# Mutating a minibinder against an H-NS domain protein

The target is a histone-like protein H-NS C-terminal domain-containing protein from Comamonadaceae: MGIMAYTFEEIKKLEQKAAEAAQKLQEARQEFKSVSIVKVKEEIKLFGLSPLELFTRQEIESALDRAPKKQSSEKPKDDDAKPRVNVVIFRDPASGTEWNGKGPMIPKWLVALKQDGKLYKDFLVEGTKWNGKPEKAPHWVKALQEEGVSLS

The starting design is a 68-residue minibinder: SMREIDYLYEQIMDAPDEWMTDELKRMFERTTDRMQEVYNENGGLSEGEIAIFVPLLRSILDRARANS

Predicted structure:
Amino acid sequence: MGIMAYTFEEIKKLEQKAAEAAQKLQEARQEFKSVSIVKVKEEIKLFGLSPLELFTRQEIESALDRAPKKQSSEKPKDDDAKPRVNVVIFRDPASGTEWNGKGPMIPKWLVALKQDGKLYKDFLVEGTKWNGKPEKAPHWVKALQEEGVSLS
Amino acid sequence: SMREIDYLYEQIMDAPDEWMTDELKRMFERTTDRMQEVYNENGGLSEGEIAIFVPLLRSILDRARANS
């Protein structure tokens, strides 16, 4: 009878036991993940933490890529010496509501019209033009281009 | 606040193109696209969502200015 510390069968059982423990640990970690996310979000709000304090730039960019949609001059203020007329670019004739195209987002009243089956071009003020660079196109520009409207 | 969002957006839009690396352009586009999606889905941005988007826009603007 040899005095071997372990047989091949005993080594395989130890390996299987270790694999089962690793799997149980992984399952336990996953169960805690959802609870931890809720706690971390609450602590972020409680302490006023910024995402930039918590994550690198690259991590934030990666998270933005996970959105389900494919997704959209220094110009010093003193270079704006010439007056900028508040130019209305969208108007709803029924309500009199107007929008000058400023800001990142198409306003709710206009989005609602689109959702009702209307087209943005039907509310575009005649002669409206946009001559910026394509990579800086505001959403209203992109939306009109999707409707087949030329703004140049 | 939405005023801060609008301010930061307009500052980035006014930034010279030479300050905007391809990386910054992509980050800007991704950020603004996401804002529009959330806005459409929820009828607005919540305070929590504003708290996420303001630092992202500020980072883009600050990094663009650092390239000057």
């Amino acid at each position: 009878m040899g005095i071997m510390a372990y047989t091949f069968e005993e080594i395989k059982k130890l390996e299987q036991k270790a694999a089962e423990a690793a799997q149980k640990l992984q399952e336990a970690r996953q169960e805690f993940k959802s609870v931890s996310i809720v706690k971390v979000k609450e602590e972020i709000k409680l302490f006023g933490l910024s995402p930039l304090e918590l994550f690198t730039r690259q991590e934030i960019e990666s998270a933005l890529d996970r959105a389900p949609k494919k997704q959209s001059s220094e110009k010093p203020k003193d270079d704006d010496a010439k007056p900028r007329v508040n130019v209305v670019i969208f108007r709803d004739p029924a309500s009199g509501t107007e929008w000058n195209g400023k800001g990142p987002m198409i306003p709710k009243w206009l989005v609602a019209l689109k959702q009702d089956g209307k087209l943005y071009k039907d509310f575009l003020v005649e002669g409206t033009k946009w001559n910026g660079k394509p990579e800086k196109a505001p959403h209203w520009v992109k939306a009109l281009q999707e409707e087949g409207v030329s703004l140049s | 606040s939405m005023r801060e969002i609008d301010y930061l957006y307009e500052q980035i839009m006014d930034a010279p193109d030479e300050w905007m690396t391809d990386e910054l352009k992509r980050m800007f586009e991704r950020t603004t696209d996401r804002m529009q999606e959330v806005y459409n889905e929820n009828g607005g941005l919540s305070e929590g969502e504003i708290a996420i988007f303001v630092p992202l826009l500020r980072s883009i603007l600050d990094r663009a200015r650092a390239n000057s």

The site spans two stretches of the target. One runs from the loop K102–P107 into helical K108, V111 and Q115, and the other from loop residues K133, E135, K136 and P138 into helical H139 and K142. All structures and binding changes here are predictions, not measurements. Each design is built on the incumbent, the best design so far, and compared with it.

## Helix 2 and its neighbors

The first mutation is E29→P, in binder helix 2. The starting design has no reliable placement on the target, so E29 has no assignable contacts. Once the mutation is made, the predicted interaction is strengthened, and this design becomes the incumbent. P29 rests against target E135. Removing a negative charge beside that glutamate may matter more than adding proline, which usually strains a helix.

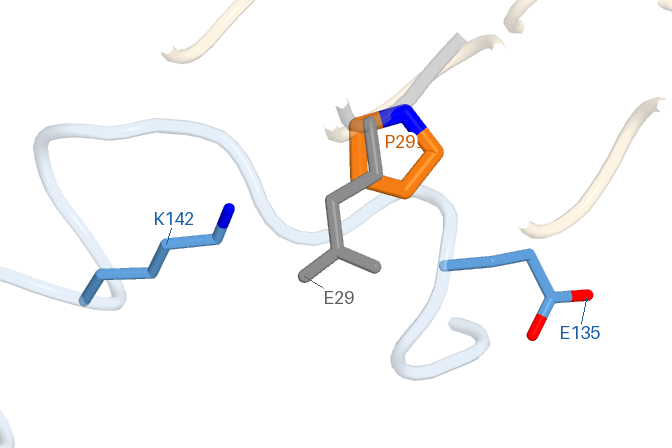
E29→P beside target E135 and K142, with the old side chain gray, the new one orange and target residues blue. Each close-up shows one of several predicted models, with close polar atoms joined by dashes; some don't hold up in repeat predictions, and the text doesn't count them.

Y39→L replaces a helix 2 tyrosine that lies against target M105 and K108 and hydrogen-bonds to the K108 backbone. Predicted binding improves, and L39 is carried forward. The binder repositions, with L39 against target M105 and V111, T32 against target P104, and Q36 against target I106. A compact aliphatic side chain seems to suit this nonpolar patch well enough to offset losing the hydrogen bonds from Y39 and binder G43 to K108.

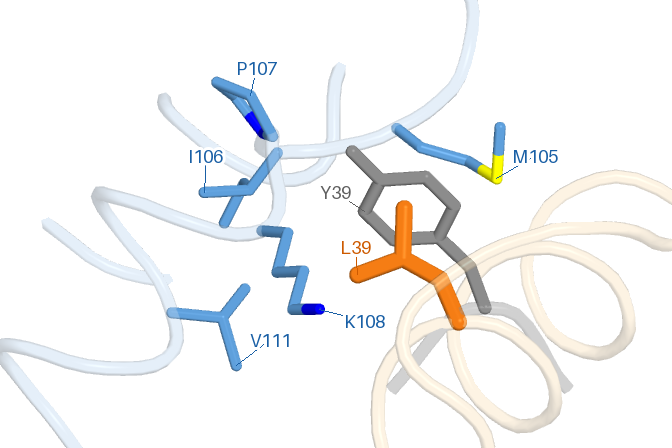
Y39→L with target M105, I106, P107, K108 and V111.

In E10→D/L39→F, the helix 1 glutamate only grazes target K102 and G103, while the leucine contacts target M105 and V111. Computationally, this design binds far less favorably than the incumbent. D10 still grazes G103, F39 trades V111 for K108, and binder T32 leaves target P104 as the pose moves. An aromatic ring may fit poorly at 39, but the two mutations are not separated.

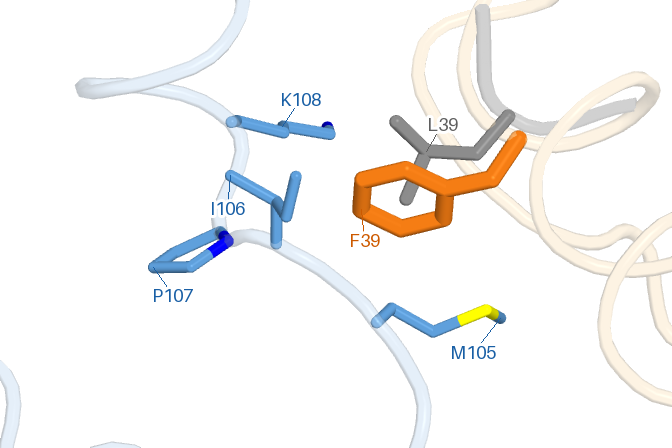
L39→F with target M105, I106, P107 and K108.

## The N-terminus and helix 1

S1→Q changes the binder's first residue, which has no consistent contact with the target. With this mutation, the modelled interaction is undermined. Q1 finds no lasting partner either, though the pose moves and binder L39 picks up target K108. The contacts do not explain the decline.

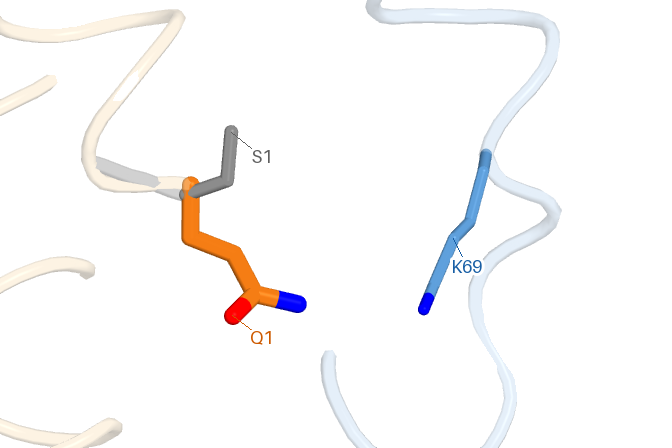
S1→Q with target K69.

D6→G removes a helix 1 side chain that brushes target G103 and P104. Predicted binding deteriorates. G6 makes no stable contact, and binder I5 and T32 both lose P104, although D33 gains packing against target H139. Glycine may loosen the helix and unsettle its neighbors' hold on the target proline.

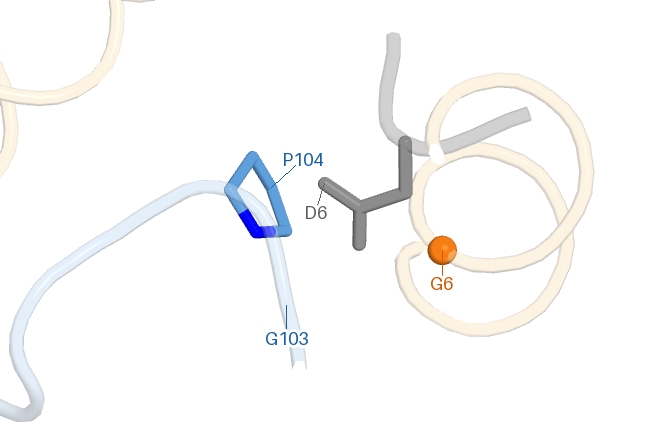
D6→G with target G103 and P104.

## Polar positions across the interface

D33→Y/Q36→L alters two helix 2 residues. D33 hydrogen-bonds to target H139 and forms a salt bridge with target K142. Q36 lies against target M105, I106 and H139 and hydrogen-bonds to the I106 backbone. The computed binding is far less favorable than the incumbent's, and no dependable pose emerges. Losing these polar links is a plausible cause, though neither mutation can be blamed individually.

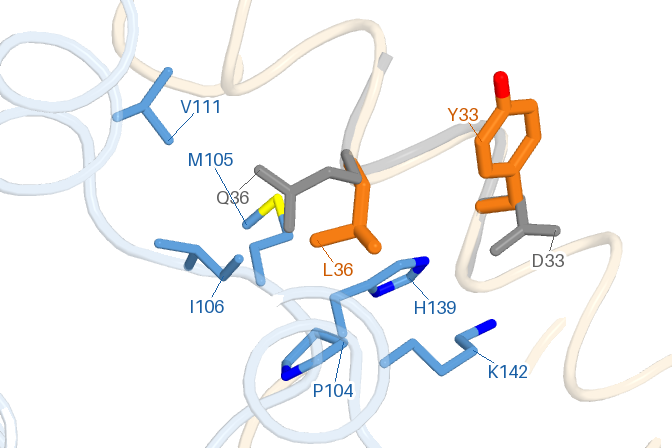
D33→Y/Q36→L on the incumbent's pose, with target P104, M105, I106, V111, H139 and K142.

D17→P falls in the binder loop after helix 1. The aspartate contacts and salt-bridges target K133, while sitting near the like charge of target E135. After this mutation, the predicted interaction is severely undermined and the binder's placement becomes uncertain. Proline removes the charge pair and restricts the backbone, and either effect could be responsible.

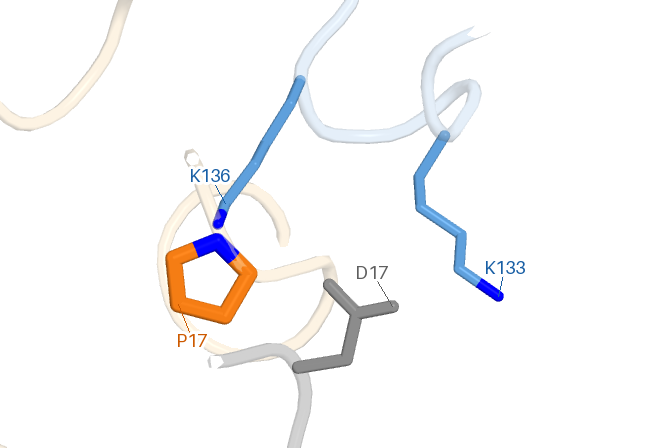
D17→P on the incumbent's pose, with target K133 and K136.

E10→K/A15→E changes the glutamate that skims target K102 and G103, along with a loop alanine whose backbone hydrogen-bonds to target K136. Predicted binding deteriorates sharply, leaving no trustworthy pose. K10 might repel K102, or E15 might disturb the loop that holds K136, but this design cannot distinguish the two.

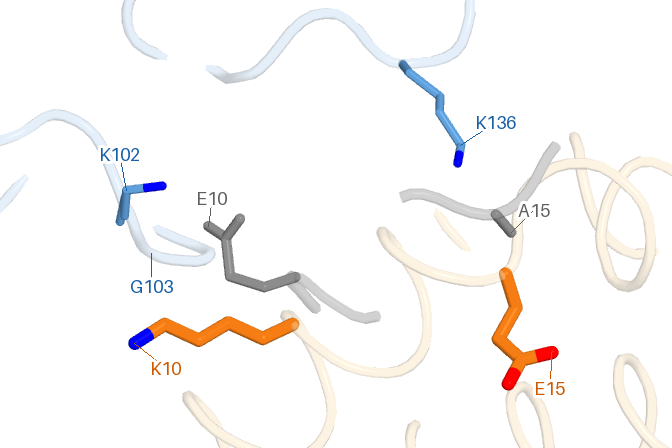
E10→K/A15→E with target K102, G103 and K136.

## Facing target K133 to K142

K25→L replaces a helix 2 lysine that lies against target E135. Computationally, this design binds more favorably, and it becomes the incumbent. L25 contacts both target K133 and E135, and in the adjusted pose binder D17 is no longer close to E135. Leucine probably packs against the hydrocarbon stems of these charged residues, and the eased repulsion may also help.

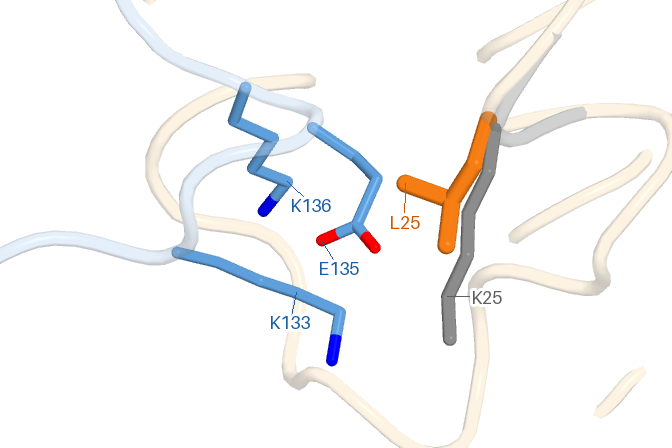
K25→L with target K133, E135 and K136.

D33→F removes the aspartate's hydrogen bond to target H139 and its salt bridge to target K142. The predicted interaction is preserved at about the same level, and the incumbent keeps D33. The pose shifts so that F33 packs against H139 and hydrogen-bonds to it through the backbone, while binder T32 adds packing and hydrogen bonds there too. These contacts appear to compensate for the salt bridge. The tolerance at 33 casts suspicion on Q36→L in the earlier pair, without proving it responsible.

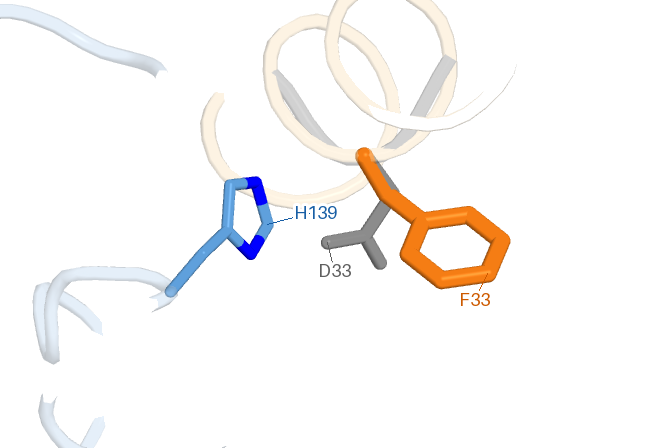
D33→F with target H139.

## The edges of the interface

P29→R/A51→V combines a change at the proline, now only marginally touching target E135 and K142, with one at a helix 3 alanine that has no regular target contact. Modelled binding improves, and both mutations are carried forward. The pose moves, but R29 only brushes E135 and V51 has no persistent partner, so contacts offer little explanation. Arginine may suit the helix and the nearby negative charge better than proline, though neither mutation can take the credit alone.

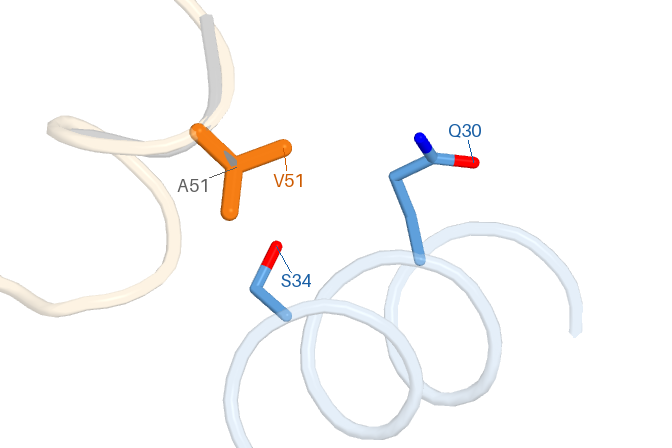
A51→V with target Q30 and S34.

L45→M changes a binder loop residue that rests on target M105. In the calculation, this design binds less favorably than the incumbent. M45 keeps the same partner in a shifted pose, so the reason is unclear. Branched leucine may simply fit more snugly than flexible methionine.

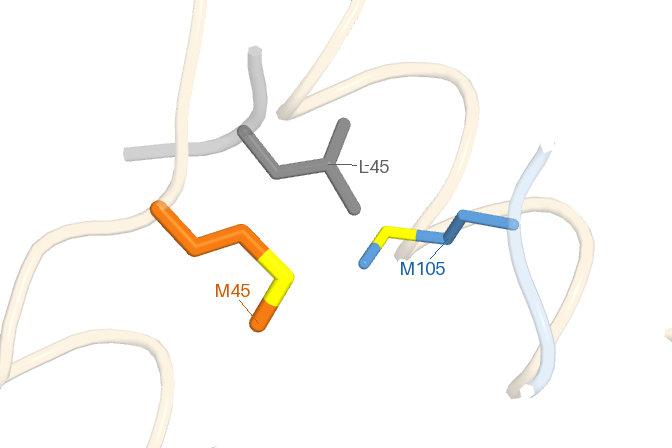
L45→M with target M105.

## Helix 1 against the target loops

Y9→V shortens a helix 1 residue that lies across target G103 and P104. Once it is made, the predicted interaction is greatly undermined, and no credible pose remains. A flat ring can cover a glycine–proline surface, whereas valine probably cannot reach across it and is also a poorer helix former.

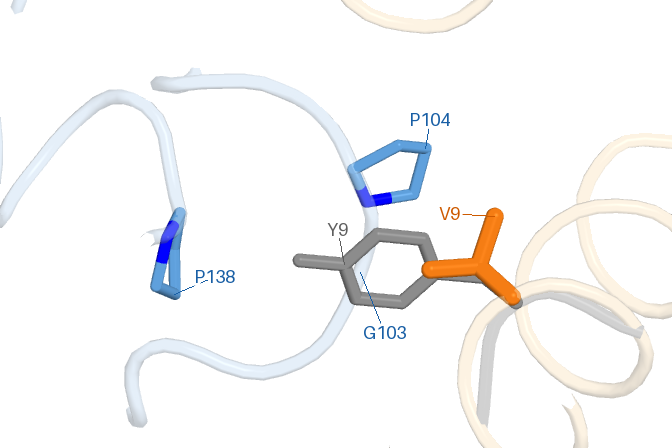
Y9→V on the incumbent's pose, with target G103, P104 and P138.

Y9→A/Q36→V removes that same ring together with the glutamine that engages target M105, I106 and H139. Predicted binding deteriorates steeply, again without a settled pose. Because replacing Y9 alone already has this effect, the design says little about position 36.

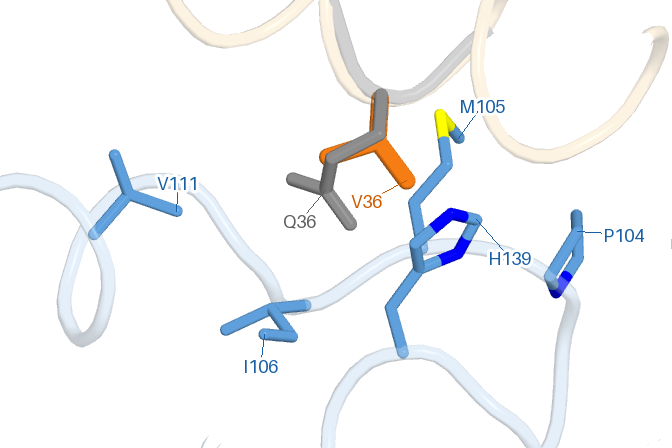
Q36→V on the incumbent's pose, with target P104, M105, I106, V111 and H139.

M13→A trims a helix 1 methionine that packs against target K136 and P138 and hydrogen-bonds to K136 through its backbone. Computed binding is less favorable than the incumbent's. A13 keeps the hydrogen bond but loses the packing, the likely cost. In the shifted pose, binder R30 forms a salt bridge with target E53, while binder R34 approaches the like charge of target R57.

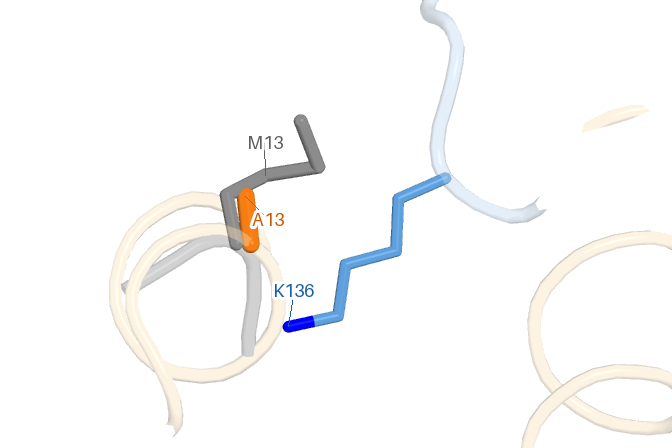
M13→A with target K136.

M13→K puts a long, charged side chain in place of the same methionine against target K136 and P138. With this mutation, the modelled interaction is undermined. The pose moves and again only the backbone hydrogen bond survives. Together with the alanine result, this suggests that position 13 needs nonpolar bulk, not merely length.

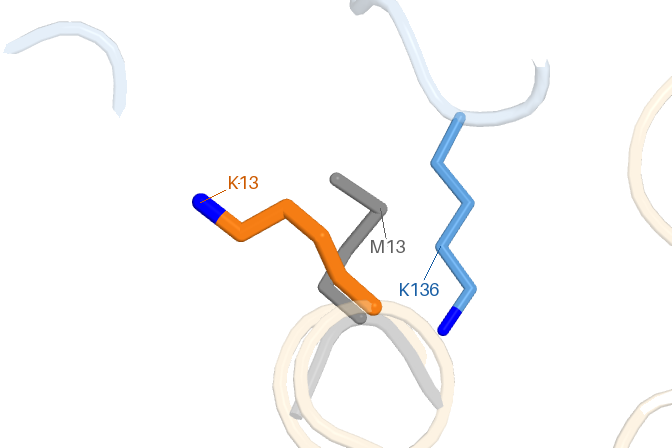
M13→K with target K136.

## What the target favors

The best design carries K25→L/E29→R/Y39→L/A51→V. It has a confidently modelled interface and is predicted to bind far better than the start.

Its sequence is: SMREIDYLYEQIMDAPDEWMTDELLRMFRRTTDRMQEVLNENGGLSEGEIVIFVPLLRSILDRARANS

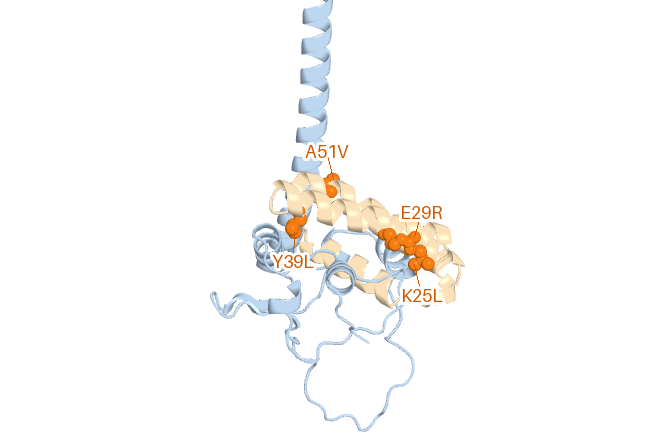
The final complex, with the target pale blue, the binder pale orange and side chains that differ from the start as orange spheres.

The predictions favor nonpolar cover over target G103–M105 and V111. The binder supplies an aromatic ring at 9 and leucines at 39 and 45, supported by M2, I5, T32 and M35. On the other stretch, they favor methionine at 13 against target K136 and P138, and leucine at 25 against target E135. Target K136 is also held by binder M20 and F28 and by backbone hydrogen bonds from I12, M13 and A15.

Between the two stretches, binder Q36 hydrogen-bonds to the target I106 backbone and looks worth keeping, although it is never mutated alone. Position 33 accepts either aspartate or phenylalanine against target H139. The predictions disfavor glutamate at 29, glycine at 6, proline at 17, small side chains at 9, and alanine or lysine at 13. They also count against methionine at 45 and glutamine at 1, for reasons the contacts do not reveal.